Biochemist: Which surface of the target, a Cupin 2 conserved barrel domain protein, does this antibody Fv cover? These are the sequences, numbered sequentially along each chain.

Target: MDSTSLPALVDELLSTAHSARSGRAAHTLHGNSHNKLRQTVIALTAGSVLAEHQGPGEATLHVLRGHVTLTAGDQSAVGIDGDVLSVPLERHELSAQHDSAVLLTVVKDGW

Starting design: VH: QITLKESGPTLVKPTQTLTLTCTFSGFSPDDDGFRISWIRQPPGKALEWLASIYLHDGKNYNPSLKSRLTVTKDTSKNQVVLTMTNMDPVDTATYYCARSYYYAFAYWGQGTLVTVSS VL: DIQMTQSPSSLSTSVGDRVTITCRASQDIRYLLAWYQQKPGKAPKLLIYDASSLQSGVASRFSGSGSGTDFTFTISSLQPEDVATYFCQQSYTFKTTFGQGTKLEIK

Here is the predicted structure of the unmutated complex.
Amino acid sequence: MDSTSLPALVDELLSTAHSARSGRAAHTLHGNSHNKLRQTVIALTAGSVLAEHQGPGEATLHVLRGHVTLTAGDQSAVGIDGDVLSVPLERHELSAQHDSAVLLTVVKDGW
Amino acid sequence: QITLKESGPTLVKPTQTLTLTCTFSGFSPDDDGFRISWIRQPPGKALEWLASIYLHDGKNYNPSLKSRLTVTKDTSKNQVVLTMTNMDPVDTATYYCARSYYYAFAYWGQGTLVTVSS
Amino acid sequence: DIQMTQSPSSLSTSVGDRVTITCRASQDIRYLLAWYQQKPGKAPKLLIYDASSLQSGVASRFSGSGSGTDFTFTISSLQPEDVATYFCQQSYTFKTTFGQGTKLEIK
């Protein structure tokens, strides 16, 4: 069994995201082709956007640090440090008002 | 020391396009946490946020004005440029550029009054 | 849109008095509220961020409190140089919005 320091990982990922042209970086904590559950930490620099097509299954998004907005159609939800957002099944977009990191947990369909 | 200064025309006729330039120093457009915002204040009225531009060229616009606004940056000149189309007398205001730091606007330019009249 | 309603719209009081200004958000904005001072012909000056945190270089007589929808800005002992208009700002949503201001005068 393994443990990961999320504060330390967030610091590393935000540093990587600042160097990346996209302003984003990610690290999979859990999940491979043999698992239905996947957990990924995603860092977004301020002003960066991650747009997604409809996801493969049920998902939640835990805001580890910062300030994000999750948008789908005309609806949006704001998340700040410690919030958990439900991720919609339809196409959605995650944007960061500040340097942010989120934990995305997905249960994949048909796995 | 962080400074910002707005420049551009002070008188614009109705229907014309306004172009304002924010020249900044004391930080780089490539710095972590870079965000420059445009905010206006009509005489005697509340401040109104217009647009923001970020390190990786992310942009946000006030939704009620989005079709009229464009914000760009020129990293080689330490400049951010706001363009606002189809100006109307109600757009008469002092226009500021400001650097956002975390949740607030900690550094402001002195502002430039733009009058829209015939 | 989140509407920010300040009260009072104007206030006249004496040097040394305690001044209290309130700001109400039309929705829960957590702690994401800032207070600014603006003197005639000048740009706003940030005083308080995150509802209660004092900006560097700002006098300790200024303070803020509150969360959710109801926020309070306080000057513990009014000084002559504090004559200005004071604004709140929410930064919870991308479309940041400002209060209409409270004009503070000395009688």
């Amino acid at each position: 069994m393994d443990s990961t320091s999320l504060p330390a990982l967030v610091d590393e990922l935000l540093s990587t995201a600042h160097s990346a042209r996209s302003g984003r970086a990610a690290h999979t904590l859990h999940g491979n082709s043999h698992n239905k559950l996947r957990q990924t930490v995603i860092a977004l620099t301020a002003g960066s956007v991650l747009a997604e097509h409809q996801g493969p299954g049920e998902a939640t998004l835990h805001v580890l640090r910062g300030h994000v907005t999750l948008t789908a159609g005309d609806q949006s939800a704001v998340g700040i440090d410690g919030d958990v957002l439900s991720v919609p099944l339809e196409r959605h977009e995650l944007s960061a008002q500040h340097d942010s990191a989120v934990l995305l947990t997905v249960v994949k369909d048909g796995w | 020391q962080i400074t910002l200064k707005e420049s551009g025309p002070t008188l614009v006729k109705p229907t014309q396009t306004l172009t304002l330039t924010c020249t900044f120093s004391g930080f780089s457009p490539d710095d972590d946490g870079f965000r420059i915002s445009w905010i206006r204040q009509p005489p005697g009225k509340a401040l109104e946020w217009l647009a923001s531009i970020y390190l990786h060229d992310g942009k946000n616009y006030n939704p009620s004005l989005k079709s009229r606004l464009t914000v760009t940056k020129d990293t080689s000149k330490n400049q951010v440029v706001l363009t606002m189309t189809n100006m109307d007398p109600v757009d008469t205001a002092t226009y500021y550029c400001a650097r956002s730091y975390y949740y607030a606007f900690a550094y402001w330019g002195q502002g430039t009054l733009v009058t829209v009249s015939s | 849109d989140i509407q920010m309603t300040q009260s009072p719209s104007s206030l006249s009081t004496s040097v040394g008095d305690r001044v209290t200004i309130t700001c109400r958000a039309s929705q829960d904005i957590r702690y994401l509220l800032a207070w600014y001072q603006q003197k005639p012909g000048k740009a706003p000056k940030l005083l308080i961020y995150d509802a209660s945190s004092l900006q560097s270089g700002v006098a300790s007589r200024f303070s803020g409190s509150g969360s959710g929808t109801d926020f309070t800005f306080t000057i513990s002992s009014l000084q002559p140089e504090d004559v200005a208009t004071y604004f709140c700002q929410q930064s919870y949503t991308f479309k940041t919005t400002f209060g209409q201001g409270t004009k503070l005068e000395i009688k």

Structural biologist: VH covers a patch running from the target's helical H18 across loop residues A20, R21, G23, T45 and A46. VL lies over strands carrying target H67, V78, I80 and D83. Both chains reach the target loop containing Q97 and H98. Every structure and binding outcome here is computed rather than measured.

Biochemist: Let's compare each mutant with the baseline, meaning the best design so far. What does VH H56D do?

Structural biologist: It is predicted to be very harmful. This CDR-H2 histidine rests against target H18, R21, G23 and T45, and hydrogen-bonds to T45 and the A20 backbone. The mutant has no reliable pose, but a short, charged aspartate probably fills that niche poorly. The starting design remains the baseline.

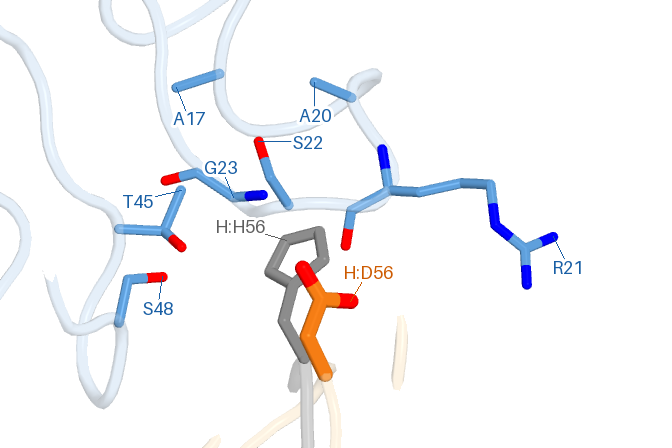
VH H56D is overlaid on the baseline pose near target A20, R21, G23 and T45, with the old side chain gray, the new one orange and target residues blue. Each close-up shows one of several predicted models, with close polar atoms joined by dashes; the text counts only contacts that most of the models share.

Biochemist: What about VH Y54T + VL Y92T?

Structural biologist: Predicted affinity is far lower. VH Y54 lies against target A46 and G47, while VL Y92 covers target V78 and hydrogen-bonds through its backbone to H67. With threonines, the binder cannot be placed confidently. Lost aromatic surface is a plausible cause, though neither replacement can be blamed individually.

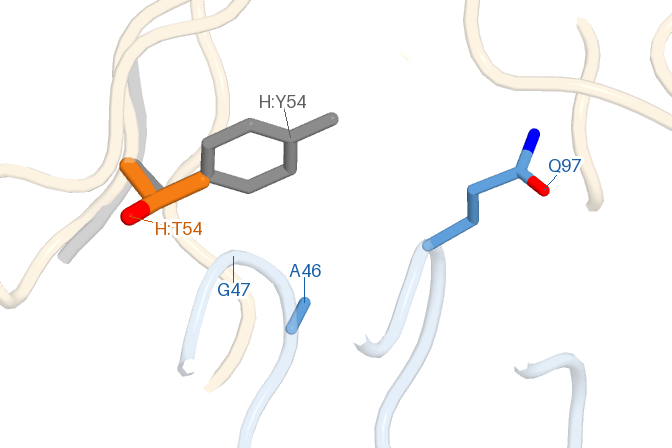
VH Y54T is superimposed on the baseline pose beside target A46, G47 and Q97.

Biochemist: And VL Y92D on its own?

Structural biologist: It comes out far behind in the prediction, with no dependable pose. Aspartate could in principle keep the backbone hydrogen bond to target H67, so I suspect the side chain: a carboxylate is a poor partner for the target's nonpolar V78.

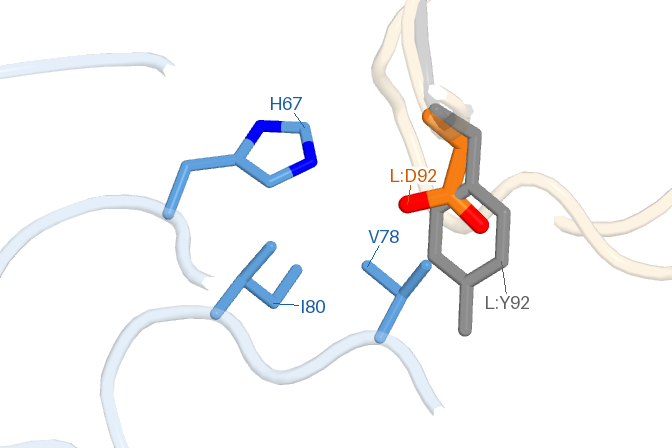
VL Y92D is laid onto the baseline pose near target H67, V78 and I80.

Biochemist: How does VH R35L + VH H56L fare?

Structural biologist: It is predicted to bind much more weakly. VH R35, in CDR-H1, hydrogen-bonds to the target's Q97 backbone, and VH H56 to target A20 and T45. Leucine side chains can make none of those bonds, which may explain why no convincing pose emerges. Their separate effects are unknown.

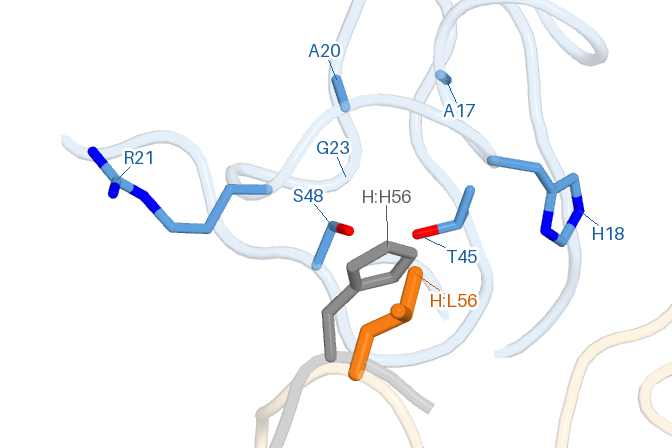
VH H56L is shown among target H18, A20, R21, G23 and T45.

Biochemist: What happens with VH Y103H?

Structural biologist: That replacement is predicted to be helpful. The CDR-H3 tyrosine leans on target H67 and H98. Histidine keeps the H98 contact and hydrogen-bonds to H67, while the VL Y92 backbone gains a hydrogen bond to target Q97. A smaller polar side chain may fit better beside these target histidines. This mutant becomes the baseline.

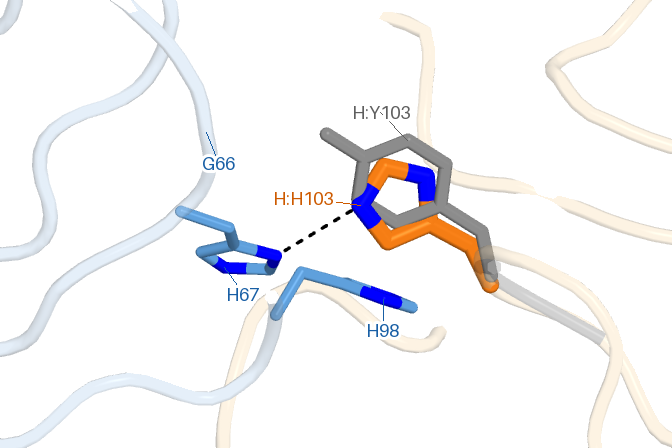
VH Y103H is shown with target G66, H67 and H98.

Biochemist: Does VH G33L change anything?

Structural biologist: Predicted affinity is about the same. The glycine only grazes target H18, and leucine finds no consistent partner. VH R35 gains a hydrogen bond to target H98 without evident benefit, so the baseline keeps its glycine.

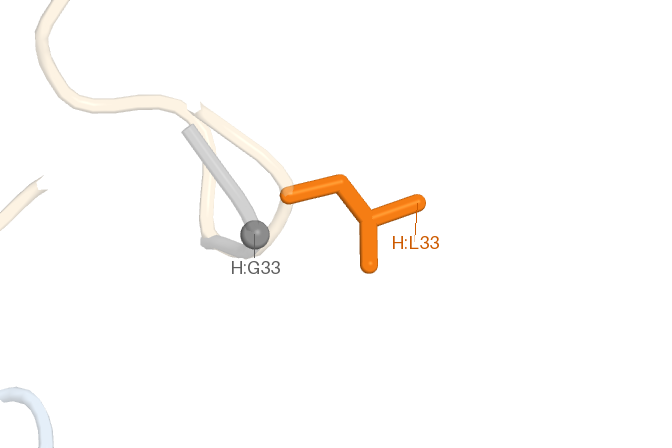
VH G33L is shown with no target residue close enough to draw.

Biochemist: What is the outcome for VL Y92R?

Structural biologist: It is predicted to be severely harmful. The tyrosine contacts target V78 and makes backbone hydrogen bonds to H67 and Q97, whereas the arginine mutant has no trustworthy pose. Both charges now fare badly here, suggesting that this spot prefers an uncharged, largely nonpolar side chain.

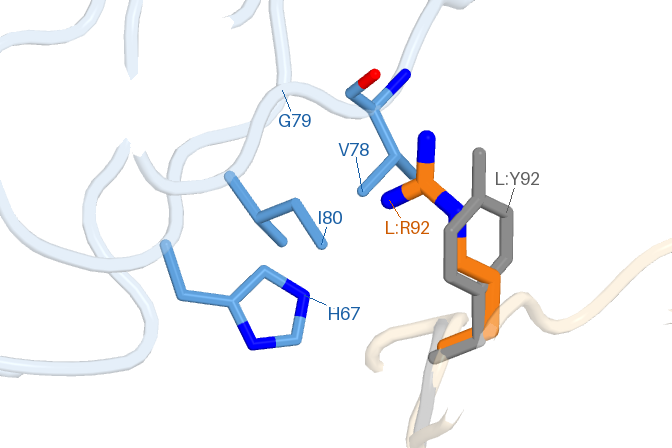
VL Y92R is overlaid on the baseline pose beside target H67, V78, G79 and I80.

Biochemist: And VH Y54E?

Structural biologist: The mutant falls far behind in the prediction, and its placement is uncertain. Target A46 and G47 offer a methyl group and backbone, which a flat ring can lie against. Glutamate presumably loses that fit and brings a charge that neither residue can balance.

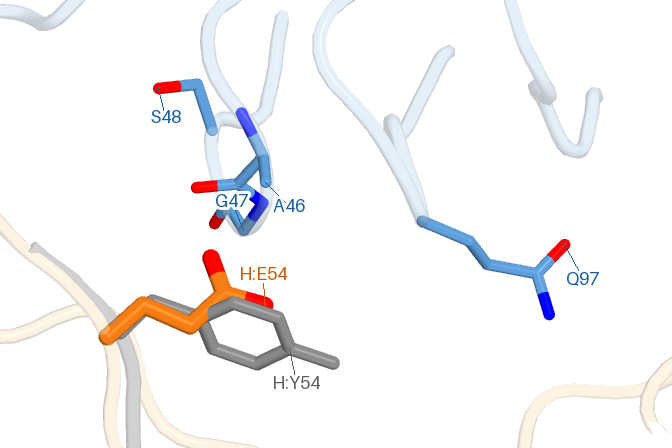
VH Y54E is superimposed on the baseline pose near target A46, G47, S48 and Q97.

Biochemist: How about VL T93Q, in CDR-L3?

Structural biologist: It is predicted to be harmless, though no better. In this baseline the threonine only brushes target Q97, and glutamine makes no lasting contact. The backbone hydrogen bond from VL Y92 to target Q97 disappears at little apparent cost. The replacement is not carried forward.

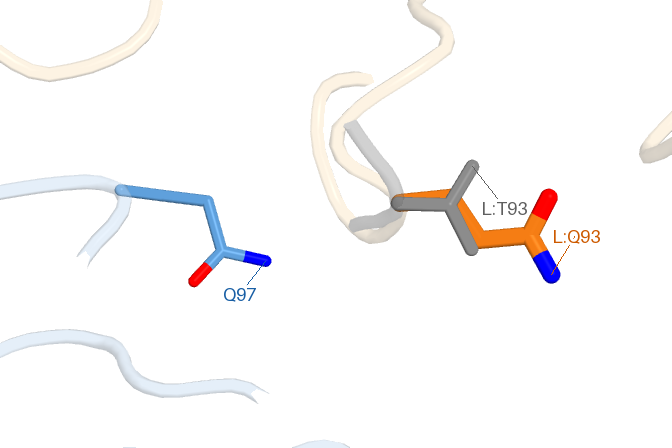
VL T93Q is shown next to target Q97.

Biochemist: What does VH H56F give?

Structural biologist: Predicted affinity is lower. Phenylalanine still sits against target H18, G23 and T45, but lacks the histidine's hydrogen bonds to T45 and the backbones of H18 and A20. Elsewhere, target Q97 loses its hydrogen bond with VL Y92 and its packing with VL F94. I infer that a ring supplies much of the fit, and histidine's nitrogens add what the target's polar groups need.

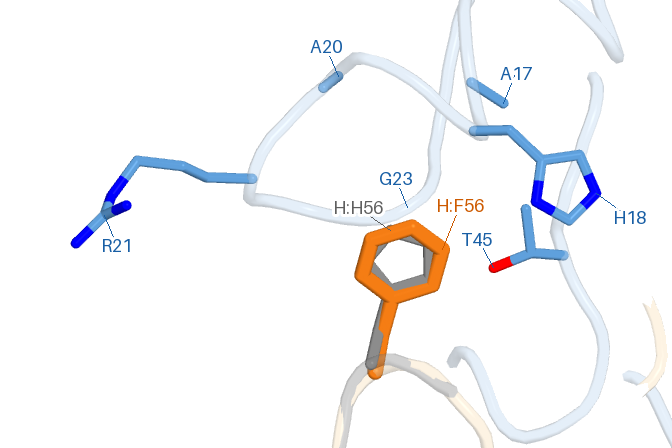
VH H56F is shown among target H18, A20, G23 and T45.

Biochemist: And VL F94T?

Structural biologist: It comes out about level in the prediction. The phenylalanine lies against target T69, S95 and Q97, while threonine just skims T69 and Q97. That packing seems to contribute little, for reasons the contacts don't reveal. The baseline keeps phenylalanine.

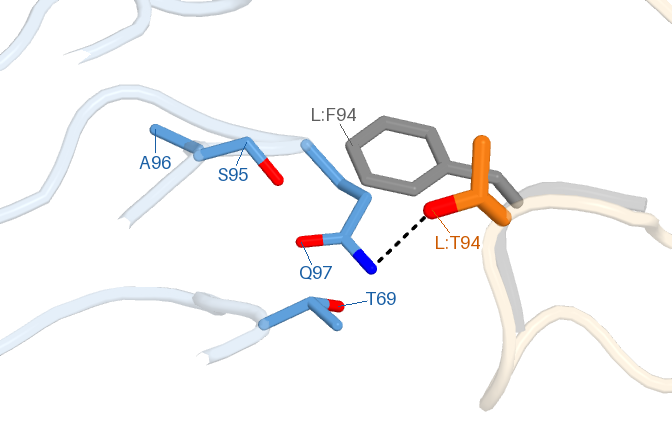
VL F94T is shown beside target T69, S95, A96 and Q97.

Biochemist: In CDR-L1, what about VL R30Y?

Structural biologist: It is predicted to bind far more weakly. The arginine lies along target I80 and forms a salt bridge with D83. Tyrosine has no positive charge to offer that aspartate, which may be why the mutant settles into no clear pose.

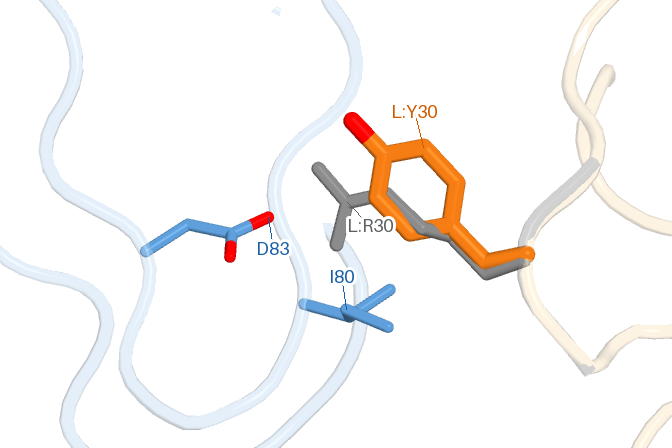
VL R30Y is laid onto the baseline pose near target I80 and D83.

Biochemist: How does VL R30F compare with the baseline?

Structural biologist: Predicted affinity is again much lower, with no reliable pose. Phenylalanine might suit target I80, but it cannot pair with D83. Together, the aromatic replacements suggest that nonpolar bulk cannot stand in for arginine's charge and flexible reach.

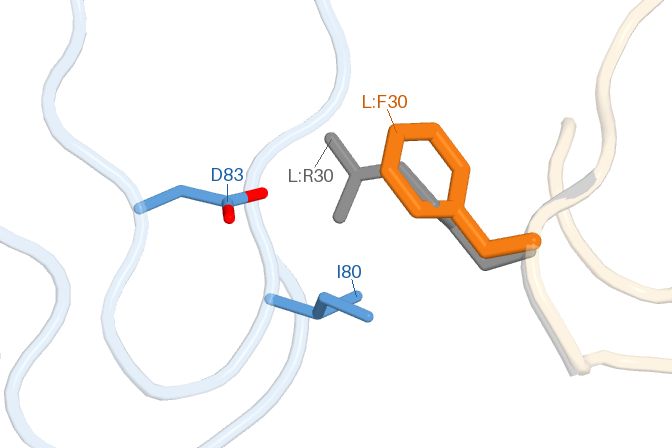
VL R30F is overlaid on the baseline pose beside target I80 and D83.

Biochemist: What happens with VH H103S + VL Y92F?

Structural biologist: The pair comes out ahead in the prediction. Serine gives up the histidine's hydrogen bond to target H67 and only grazes H98. Phenylalanine keeps the tyrosine's contact with target V78 and its backbone hydrogen bond to H67, though not the bond to Q97. The tyrosine hydroxyl therefore looks dispensable. The contacts don't explain the gain, and neither replacement can take the credit alone. Both enter the baseline.

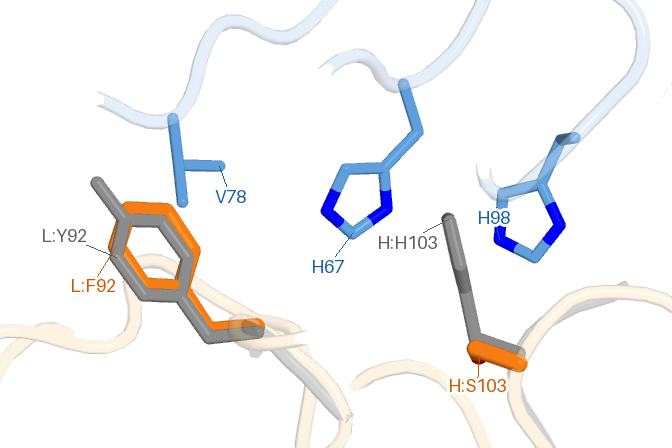
VH H103S + VL Y92F is shown with target H67, V78 and H98.

Biochemist: And VH Y54W + VH S103G?

Structural biologist: That combination is predicted to be very harmful, leaving the pose unresolved. Tryptophan may be too bulky where tyrosine meets target A46 and G47. Alternatively, glycine may loosen CDR-H3, even though the serine scarcely reaches target H98. The effects cannot be separated, and neither replacement is kept.

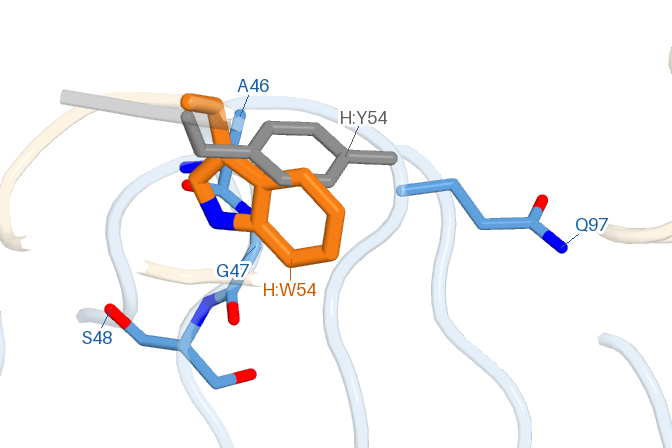
VH Y54W is superimposed on the baseline pose near target A46, G47, S48 and Q97.

Biochemist: What does VH L55K do?

Structural biologist: The mutant is predicted to bind more tightly. Leucine makes only glancing contact with target H18, whereas lysine hydrogen-bonds to both its backbone and its side chain. VH D32 loses its own hydrogen bond to that histidine. A long, flexible donor seems to suit this end of the helix well enough to outweigh the loss. The lysine joins the baseline.

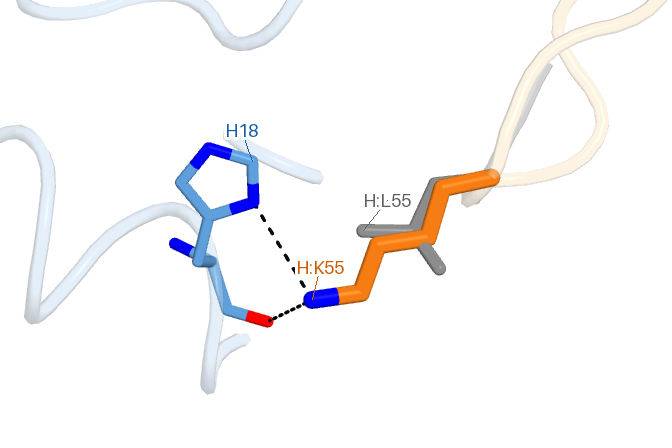
VH L55K is shown beside target H18.

Biochemist: Which design is best overall?

Structural biologist: The one carrying VH L55K + VH Y103S + VL Y92F relative to the start. It comes out far ahead of the starting design in the prediction, and its interface is modelled with confidence.

Its sequence is: VH: QITLKESGPTLVKPTQTLTLTCTFSGFSPDDDGFRISWIRQPPGKALEWLASIYKHDGKNYNPSLKSRLTVTKDTSKNQVVLTMTNMDPVDTATYYCARSYYSAFAYWGQGTLVTVSS VL: DIQMTQSPSSLSTSVGDRVTITCRASQDIRYLLAWYQQKPGKAPKLLIYDASSLQSGVASRFSGSGSGTDFTFTISSLQPEDVATYFCQQSFTFKTTFGQGTKLEIK

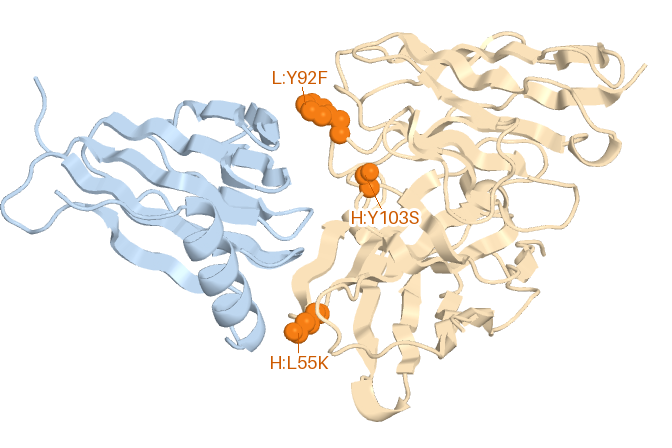
The whole final complex shows the target in pale blue and the binder in pale orange, with side chains that differ from the start as orange spheres.

Biochemist: So what does this target want from a binder?

Structural biologist: Around target H18, A20 and T45, the predictions favor side chains that can hydrogen-bond: lysine at VH 55 and histidine at VH 56. Beside them, they favor tyrosine at VH 54 against target A46 and G47. VH R35 keeps its hydrogen bond to the target's Q97 backbone, although no mutant isolates its value.

On the target's strands, the predictions favor arginine at VL 30, spanning target I80 and D83, and an uncharged aromatic ring at VL 92, covering target V78 while its backbone bonds to H67. At VH 103 they lean toward a polar side chain smaller than tyrosine, with serine supported only alongside VL F92. VH 33, VL 93 and VL 94 each tolerate the replacement tried, without gain.

The changes to avoid, on these predictions, are a charge of either sign at VL 92, an acidic residue at VH 54 or VH 56, an aromatic ring in place of VL R30, and a ring at VH 56 that cannot hydrogen-bond.